# Mutating a minibinder against adenine phosphoribosyltransferase

The target is adenine phosphoribosyltransferase from a Chloroflexota bacterium.

Target sequence: MITSSSTDLSERLKSAITAFPDFPSDGILFRDISPVFADAILLADCVRELSSRFEPIEEIDVVVGIEARGFPLATLMANKLGKPMVMARKSSKLPGERVKVEYELEYGTDSIEIQRNAISEGQNVFIIDDLLATGGTARATTQAILELKANISGYGFIVELSELGGRDVLSSYHLETLVNY

Starting binder sequence: EEPKFTMRQVYNIAERLVKNPDDKESAFAEMTKADLRNLVSLALMVYEPDDEDAQALIDAALEYLAQ

Here is the predicted structure of the unmutated complex.
């Protein structure tokens, strides 16, 4: 029996992530991830596949979604697990007391924030976003969670841009991505 | 003409120019047309459509390519 495994899903994702050659002009390749979100069956399969790769994911307490395209996936995952979803956002978007982590770019900084009362010490956190580029935002999110004295169960992404090195940045943790470019 | 920069270097240039838009002209002049096409292709995938600074970079790169 041949299972419809991660290989089958990867092919379905590459078909759905429409490539528009020579758009908006010659030599540019626009890859549009939005069809994944527009296909309810494919989207549900992405959530199911990510959750199954962390089995026996035993005790995820909280799902953190990274702003903004990570929020739909994080919400669906949290709902599937019966657990809360928490937003990690760029600065000045969340009210109340926050953990703020600044991270370096080559010529400046950016930041990520999580509300302090959203995650309790000792909780096991799953981090999810749609795309893994350099891993900078995901690492900053990790640092915020560790400052709250919670644990990292792992990371899930739909797309990995392999040449940007995000996997190496997150190499200390369990990381799953569904399709590579 | 072939790219001078790796995709990682192109991403770093894009991040720089999003934060420092006044540097666009000098940075574009150092890039081949292939590098600029890679920059636009990468930025379109990585940045959200409502990221105004990223969209300004994309527009500027497209204008430069059209010259």
């Amino acid at each position: 029996m041949i299972t419809s495994s991660s290989t089958d899903l990867s092919e379905r994702l590459k078909s759905a992530i429409t490539a528009f050659p020579d758009f908006p002009s010659d030599g540019i390749l626009f890859r549009d991830i939005s069809p994944v979100f527009a296909d309810a069956i494919l989207l549900a399969d992405c959530v199911r596949e990510l959750s199954s790769r962390f089995e026996p994911i035993e005790e995820i307490d909280v799902v953190v979604g990274i702003e903004a395209r990570g929020f739909p996936l994080a919400t669906l995952m949290a709902n599937k697990l019966g657990k809360p979803m928490v937003m990690a956002r760029k600065s000045s978007k969340l009210p109340g007391e926050r953990v703020k982590v600044e991270y370096e770019l080559e010529y400046g900084t950016d930041s990520i924030e999580i509300q302090r009362n959203a995650i309790s010490e000792g909780q096991n956190v799953f981090i999810i976003d749609d795309l893994l580029a350099t891993g900078g935002t995901a690492r900053a999110t990790t640092q915020a969670i560790l400052e709250l004295k919670a644990n990292i169960s792992g990371y899930g992404f739909i797309v990995e841009l392999s040449e940007l090195g995000g996997r190496d940045v997150l190499s200390s943790y369990h990381l799953e991505t569904l399709v590579n470019y | 003409e072939e790219p001078k920069f790796t995709m990682r270097q192109v991403y770093n240039i894009a991040e720089r120019l999003v934060k420092n838009p006044d540097d666009k002209e000098s940075a574009f002049a150092e890039m081949t047309k292939a590098d600029l096409r890679n920059l636009v292709s990468l930025a379109l995938m990585v940045y959200e459509p409502d990221d105004e600074d990223a969209q300004a970079l994309i527009d500027a790169a497209l204008e430069y390519l059209a010259q």

Every structure and outcome here is a computed prediction, and nothing has been measured.

## Round 1: M7K+K19L

Both mutations fall in the binder's first helix, where Met7 rests against target Glu163 and Lys19 against target Leu105. When it comes to M7K+K19L, predicted binding gets much worse. No reliable binding pose emerges, and either mutation could be responsible. The starting sequence remains the working design.

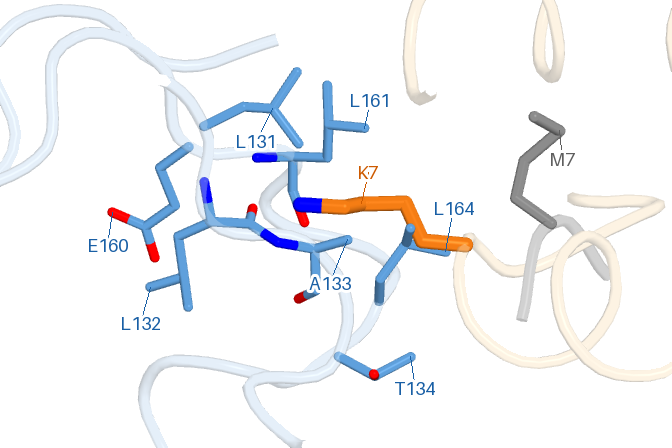
M7K, overlaid on the earlier pose, near target Ala133, Thr134 and Leu164, with the old side chain gray, the new one orange and target residues blue. Only one of the repeated predictions is pictured each time, with dashes for its possible hydrogen bonds; some don't hold up in repeat predictions, and the text doesn't count them.

## Round 2: L17D+L44P

Binder Leu17, in helix 1, has no lasting target contact, while Leu44, in helix 3, leans on target Phe30. Predicted binding with L17D+L44P worsens, and the pair is dropped. The pose is uncertain. Proline lacks the backbone hydrogen that a helix needs, so it may distort helix 3, though Asp17 could also contribute.

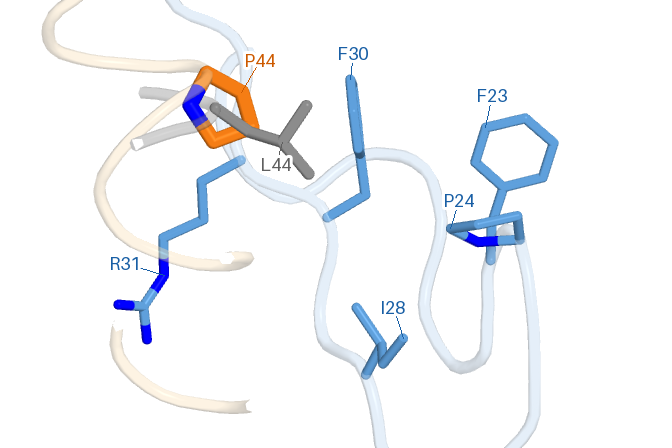
L44P beside target Pro24, Ile28 and Phe30.

## Round 3: Y11H+L42R

Binder Tyr11, in helix 1, covers target Ala133, Thr134 and Leu164. Leu42, in helix 3, grazes target Leu161 and Leu164. The predicted verdict on Y11H+L42R is a large loss, so neither is kept. The variant has no dependable pose, perhaps because it brings more polar side chains to a largely hydrophobic patch.

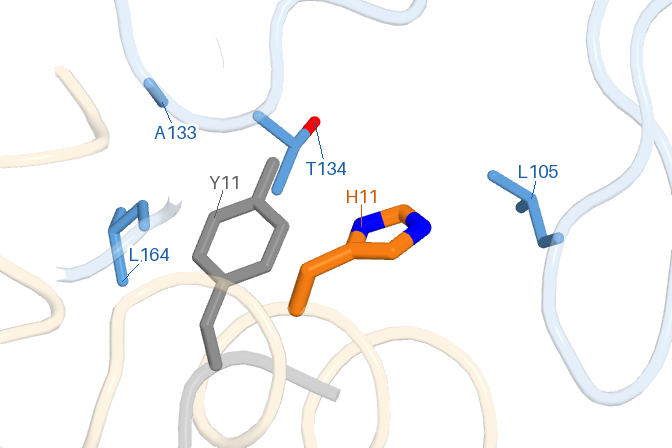
Y11H, overlaid on the earlier pose, near target Ala133, Thr134 and Leu164.

## Round 4: R16L+E48L

Binder Arg16, in helix 1, lies against target Tyr107. Loop residue Glu48 touches target Ala68 and Arg69 and hydrogen-bonds to the Ala68 backbone. If R16L+E48L goes ahead, the working design is predicted to be by far the better binder, so it stays. No clear pose forms. Leucine cannot make glutamate's hydrogen bond, but that need not be the cause.

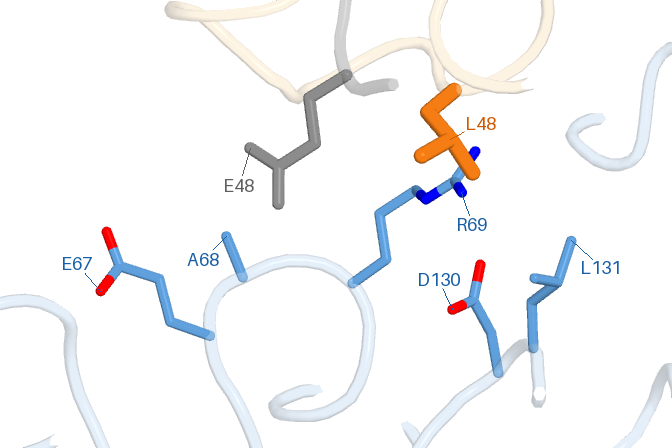
E48L, overlaid on the earlier pose, near target Glu67, Ala68 and Arg69.

## Round 5: N12F+L17A

In binder helix 1, Asn12 touches and hydrogen-bonds to target Glu106, while Leu17 has no steady partner. With N12F+L17A, predicted binding stays about where it was, and the working design is unchanged.

Phe12 meets target Glu106 and Thr134, Ala17 makes no lasting contact, and binder Arg8 gains a hydrogen bond to the backbone of target Leu164. These new contacts may offset the lost bond.

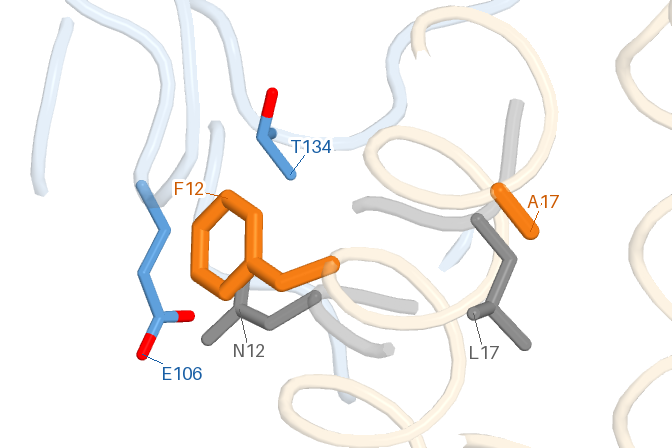
N12F+L17A with target Glu106 and Thr134.

## Round 6: M7K+N12E

Binder Met7 touches target Glu163, and Asn12 bonds to target Glu106. Predicted binding with M7K+N12E worsens sharply, and both are discarded. The pose cannot be trusted. Lys7 has now appeared in two large losses, which suggests it is unsuitable, although Glu12 might also repel target Glu106.

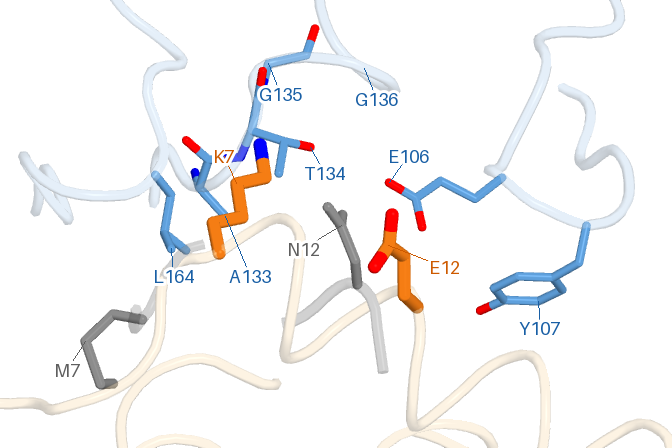
M7K+N12E, overlaid on the earlier pose, near target Glu106, Thr134 and Leu164.

## Round 7: N20F+R37V

Binder loop residue Asn20 brushes target Tyr107. Arg37, in helix 3, hydrogen-bonds to the backbone of target Asp26 and lies along Gly27 and Ile28. The computed verdict on N20F+R37V is a large loss, and the pair is rejected. No convincing pose remains. Valine has neither arginine's reach nor its hydrogen-bond donors, a plausible cause that cannot be separated from Phe20's effect.

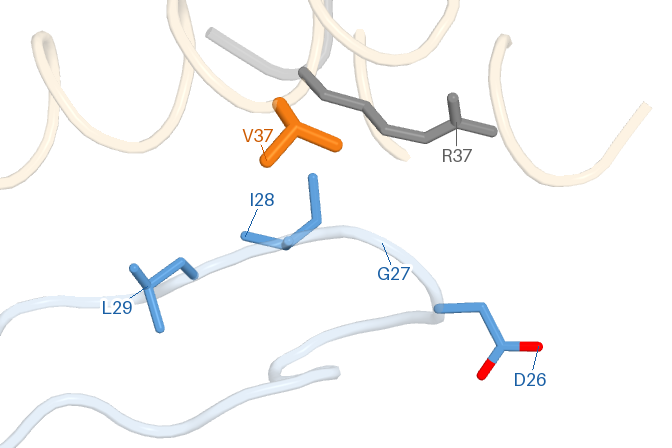
R37V beside target Asp26, Gly27 and Ile28.

## Round 8: Y11F+E15M

In binder helix 1, Tyr11 sits on target Ala133, Thr134 and Leu164, and Glu15 only skims target Leu105. With Y11F+E15M, the variant is predicted to outperform the working design, and it takes its place.

Phe11 retains target Thr134 and Leu164, and Met15 also reaches Thr134. Binder Val46 picks up target Ala133, while Asn12 lets go of target Glu106. Shedding a hydroxyl and a charge probably suits this fairly nonpolar surface, though the credit belongs to the pair.

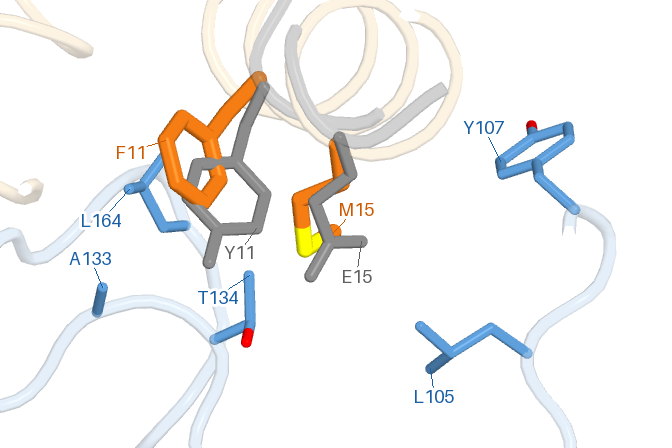
Y11F+E15M with target Leu105, Ala133, Thr134 and Leu164.

## Round 9: N12S+L44F

Binder Asn12 now just grazes target Tyr107, and Leu44 rests on target Phe30. As for N12S+L44F, predicted binding is about the same, so the pair is not adopted. Ser12 has no steady contact, while Phe44 spreads across target Pro24, Ile28 and Phe30. The ring evidently fits, but wider contact brings no clear benefit here.

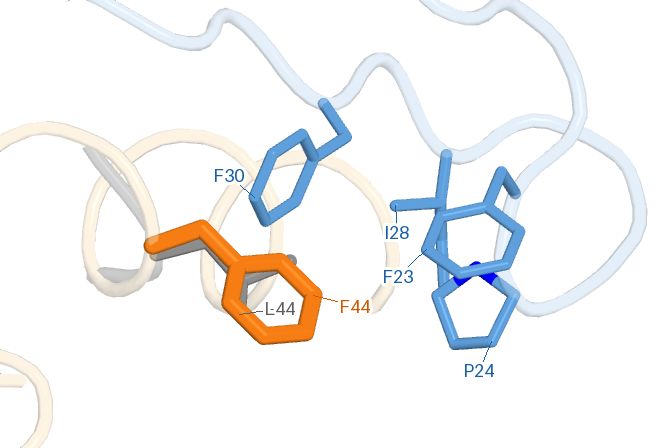
L44F among target Pro24, Ile28 and Phe30.

## Round 10: R16Y+E48A

Binder Arg16 contacts target Tyr107, and Glu48 hydrogen-bonds to the backbone of target Ala68 and Arg69. Predicted binding with R16Y+E48A holds, and the working design stays.

Tyr16 still meets target Tyr107, but Ala48 loses steady contact. Binder Asn20 loses its bond to the target Tyr107 backbone, and Val46 leaves target Ala133. The contacts do not explain the even result, but Glu48's bonds appear dispensable in this setting.

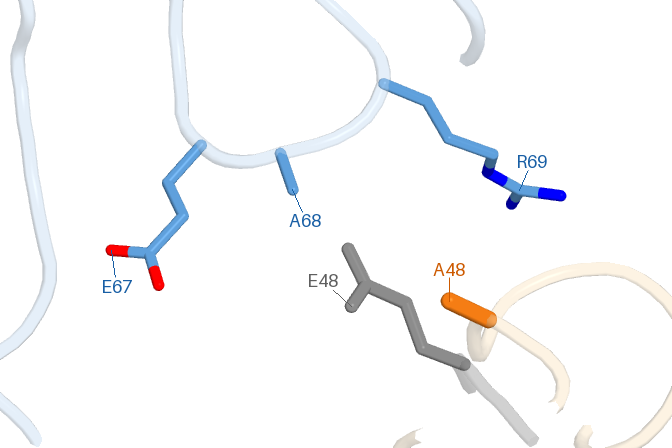
E48A near target Glu67, Ala68 and Arg69.

## Round 11: R16F+L44K

Binder Arg16 and Leu44 each lie against an aromatic target residue, Tyr107 and Phe30 respectively. The predicted verdict on R16F+L44K is a large loss, and neither is retained. No reliable pose is found. Since a ring at position 16 was tolerated in round 10, the likelier cause is lysine's charge beside target Phe30.

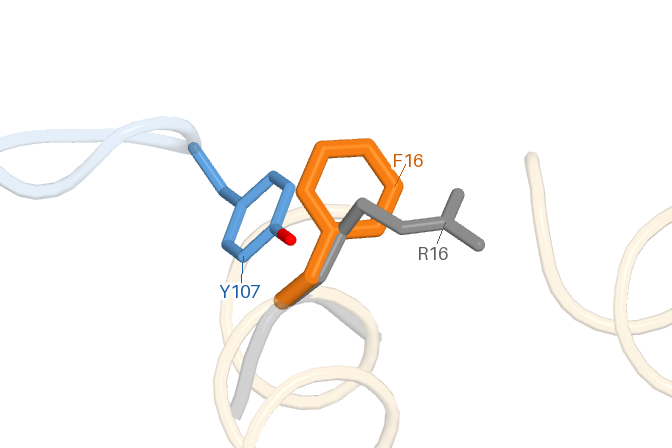
R16F, overlaid on the earlier pose, beside target Tyr107.

## Round 12: L44E+E48S

Binder Leu44 touches target Phe30, while Glu48 bonds to the backbone of target Ala68 and Arg69. Against L44E+E48S, the working design is expected to bind far better, and it remains. The variant's pose is unresolved. Position 48 accepted alanine earlier, so suspicion falls on position 44, where a charge of either sign has now accompanied a large loss.

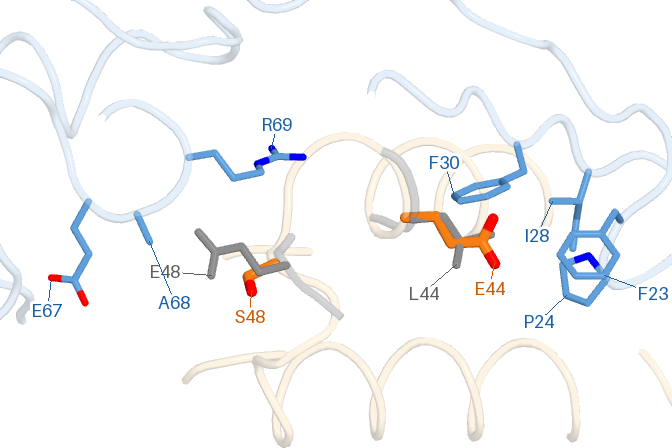
L44E+E48S, overlaid on the earlier pose, near target Ile28, Phe30, Ala68 and Arg69.

## Round 13: I13R+M45F

Binder Ile13, in helix 1, has no steady target contact. Met45, in helix 3, nestles against target Arg31, Leu131 and Leu161, and its backbone hydrogen-bonds to target Arg69. When it comes to I13R+M45F, predicted binding gets better, and this becomes the working design.

Phe45 keeps those contacts and adds target Ile17, Val159 and Tyr181, whereas Arg13 finds no lasting partner. The ring probably fills this mostly hydrophobic pocket more completely, although an indirect effect of Arg13 is possible.

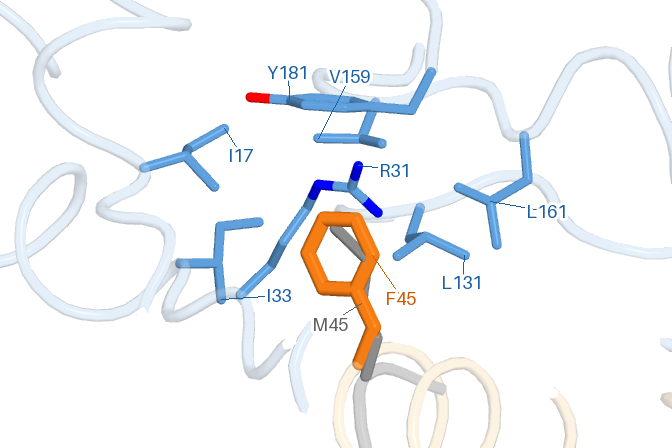
M45F among target Ile17, Arg31, Leu131, Val159, Leu161 and Tyr181.

## Round 14: F45M+V46A

Binder Phe45 occupies that pocket, and its helix neighbor Val46 touches target Ala133. Both bond to target Arg69 through their backbones. Predicted binding with F45M+V46A worsens, so Phe45 and Val46 stay.

The backbone bonds survive, but Met45 misses target Ile17 and Leu131, and Ala46 misses Ala133. Binder Phe11 and Leu42 gain target Ala133 and Leu164 respectively, apparently too little to make up for the thinner packing.

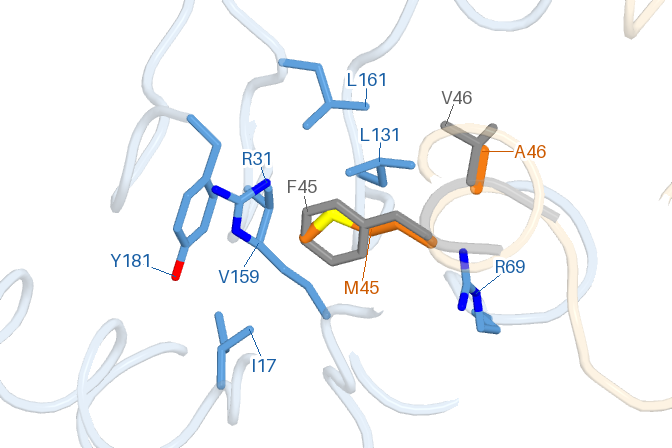
F45M+V46A with target Ile17, Arg69, Leu131 and Leu161.

## Round 15: N12D+K19R

Binder Asn12 lightly touches target Tyr107 and Thr134, and Lys19 now forms a salt bridge with target Asp110. The computed verdict on N12D+K19R is neutral, and the pair is left out. Asp12 only brushes target Thr134. Arg19 lies against target Thr109 and bonds to its backbone, seemingly trading one polar interaction for another of similar worth.

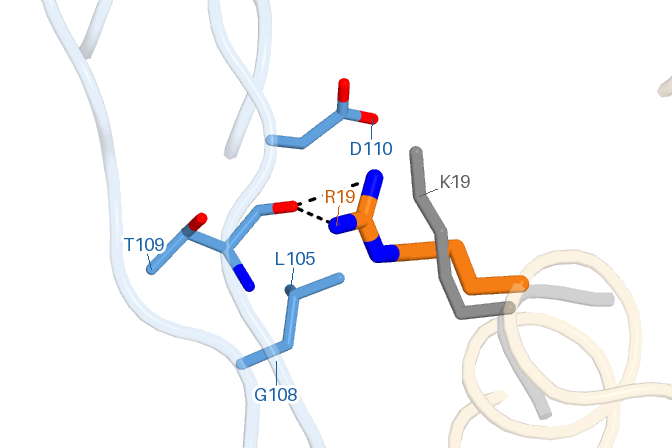
K19R near target Leu105, Thr109 and Asp110.

## Round 16: F45Q+L62V

Binder Phe45 fills the pocket around target Leu131 and Leu161, while Leu62, in helix 4, rests on target Pro24 and Ile28. If F45Q+L62V goes ahead, the working design is predicted to be the better binder, so it is kept.

Gln45 retains only the backbone bond to target Arg69, and Val62 just skims target Pro24 and Ser25. Binder Val40 and Leu44 gain target Pro24, and Leu42 gains target Leu164. Even so, both mutations give up hydrophobic contact, which probably explains the loss.

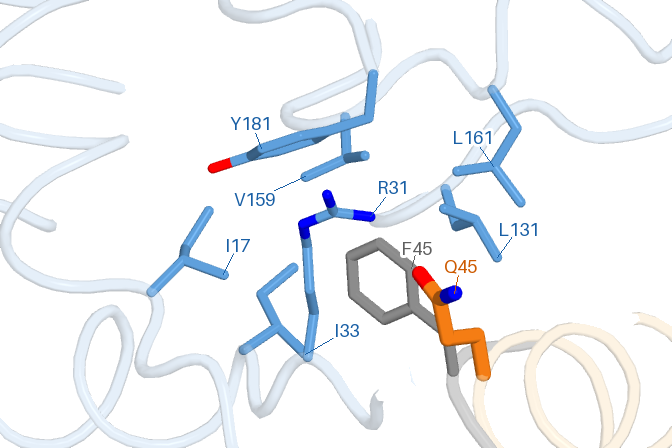
F45Q among target Ile17, Leu131, Val159, Leu161 and Tyr181.

## Round 17: R16G+L44Q

Binder Arg16 lies on target Tyr107, and Leu44 on target Phe30. With R16G+L44Q, predicted binding gets better, and the variant becomes the working design.

Gln44, polar but uncharged, still contacts target Phe30, while Gly16 only grazes target Leu105 and Tyr107. Binder Arg13 now forms a salt bridge with target Glu106, and Phe11 shifts from target Thr134 to Ala133. Removing the long side chain at position 16 may let helix 1 settle differently, but neither mutation is tested alone.

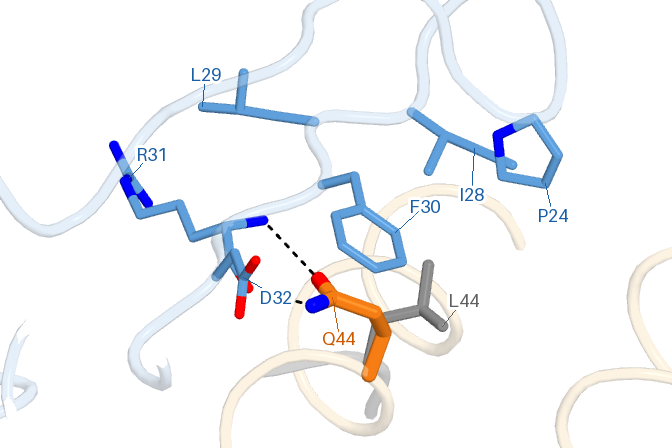
L44Q near target Ile28, Phe30 and Arg31.

## Round 18: N12T+V46F

Binder Asn12 brushes target Glu106 and Thr134. Val46 touches target Leu131, and its backbone bonds to target Arg69. Predicted binding with N12T+V46F worsens, and the pair is set aside.

Thr12 makes the same faint contacts. Phe46 keeps the backbone bond but exchanges target Leu131 for Ala133, while binder Phe11 and Met15 gain target Thr134 and Leu105 respectively. Position 12 has tolerated varied side chains, so the ring's bulk at position 46 is the likelier problem.

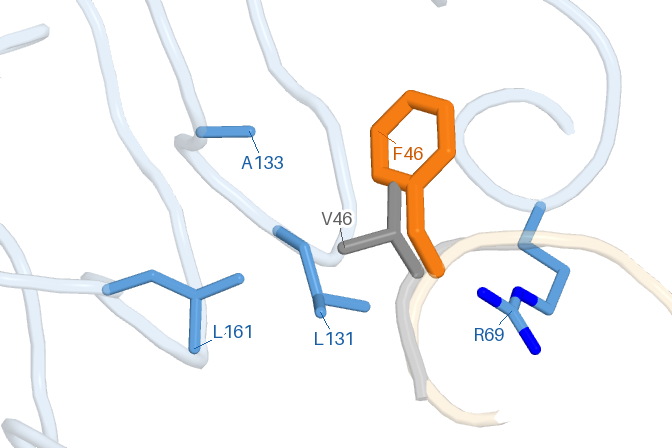
V46F near target Arg69, Leu131 and Ala133.

## The final design

The best design is the one from round 17, carrying Y11F+I13R+E15M+R16G+L44Q+M45F. It is predicted to bind far better than the starting design, with a confidently modelled interface.

Final binder sequence: EEPKFTMRQVFNRAMGLVKNPDDKESAFAEMTKADLRNLVSLAQFVYEPDDEDAQALIDAALEYLAQ

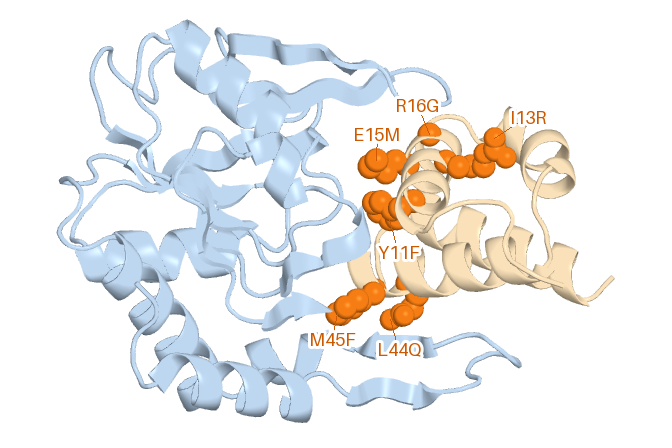
The whole final complex, with the target pale blue, the binder pale orange and side chains that differ from the start as orange spheres.

## What this target wants from a binder

The predictions favor an interface carried by binder helices 1 and 3, although every mutation is judged in a pair. In helix 3, they favor phenylalanine at position 45, in the pocket of target Ile17, Arg31, Leu131, Val159, Leu161 and Tyr181. Valine suits position 46, whose backbone bonds to target Arg69. Position 44, on target Phe30, accepts leucine, phenylalanine or glutamine. Arg37 and Ser41, which bond to the backbone of target Asp26 and Leu29, look worth preserving, as do Leu42 and, in helix 4, Leu62.

In helix 1, the predictions favor nonpolar Met7, Phe11 and Met15, which together meet target Glu163, Leu164, Ala133 and Thr134. Positively charged Arg13 and Lys19 pair with target Glu106 and Asp110, and Gly16 may leave room for that arrangement. Position 12 appears permissive.

The predictions weigh against a charge or proline at binder position 44, methionine or glutamine in place of Phe45, and alanine or phenylalanine at 46. Lys7, Val37 and the combination of His11 with Arg42 also appear only in variants predicted to bind much worse.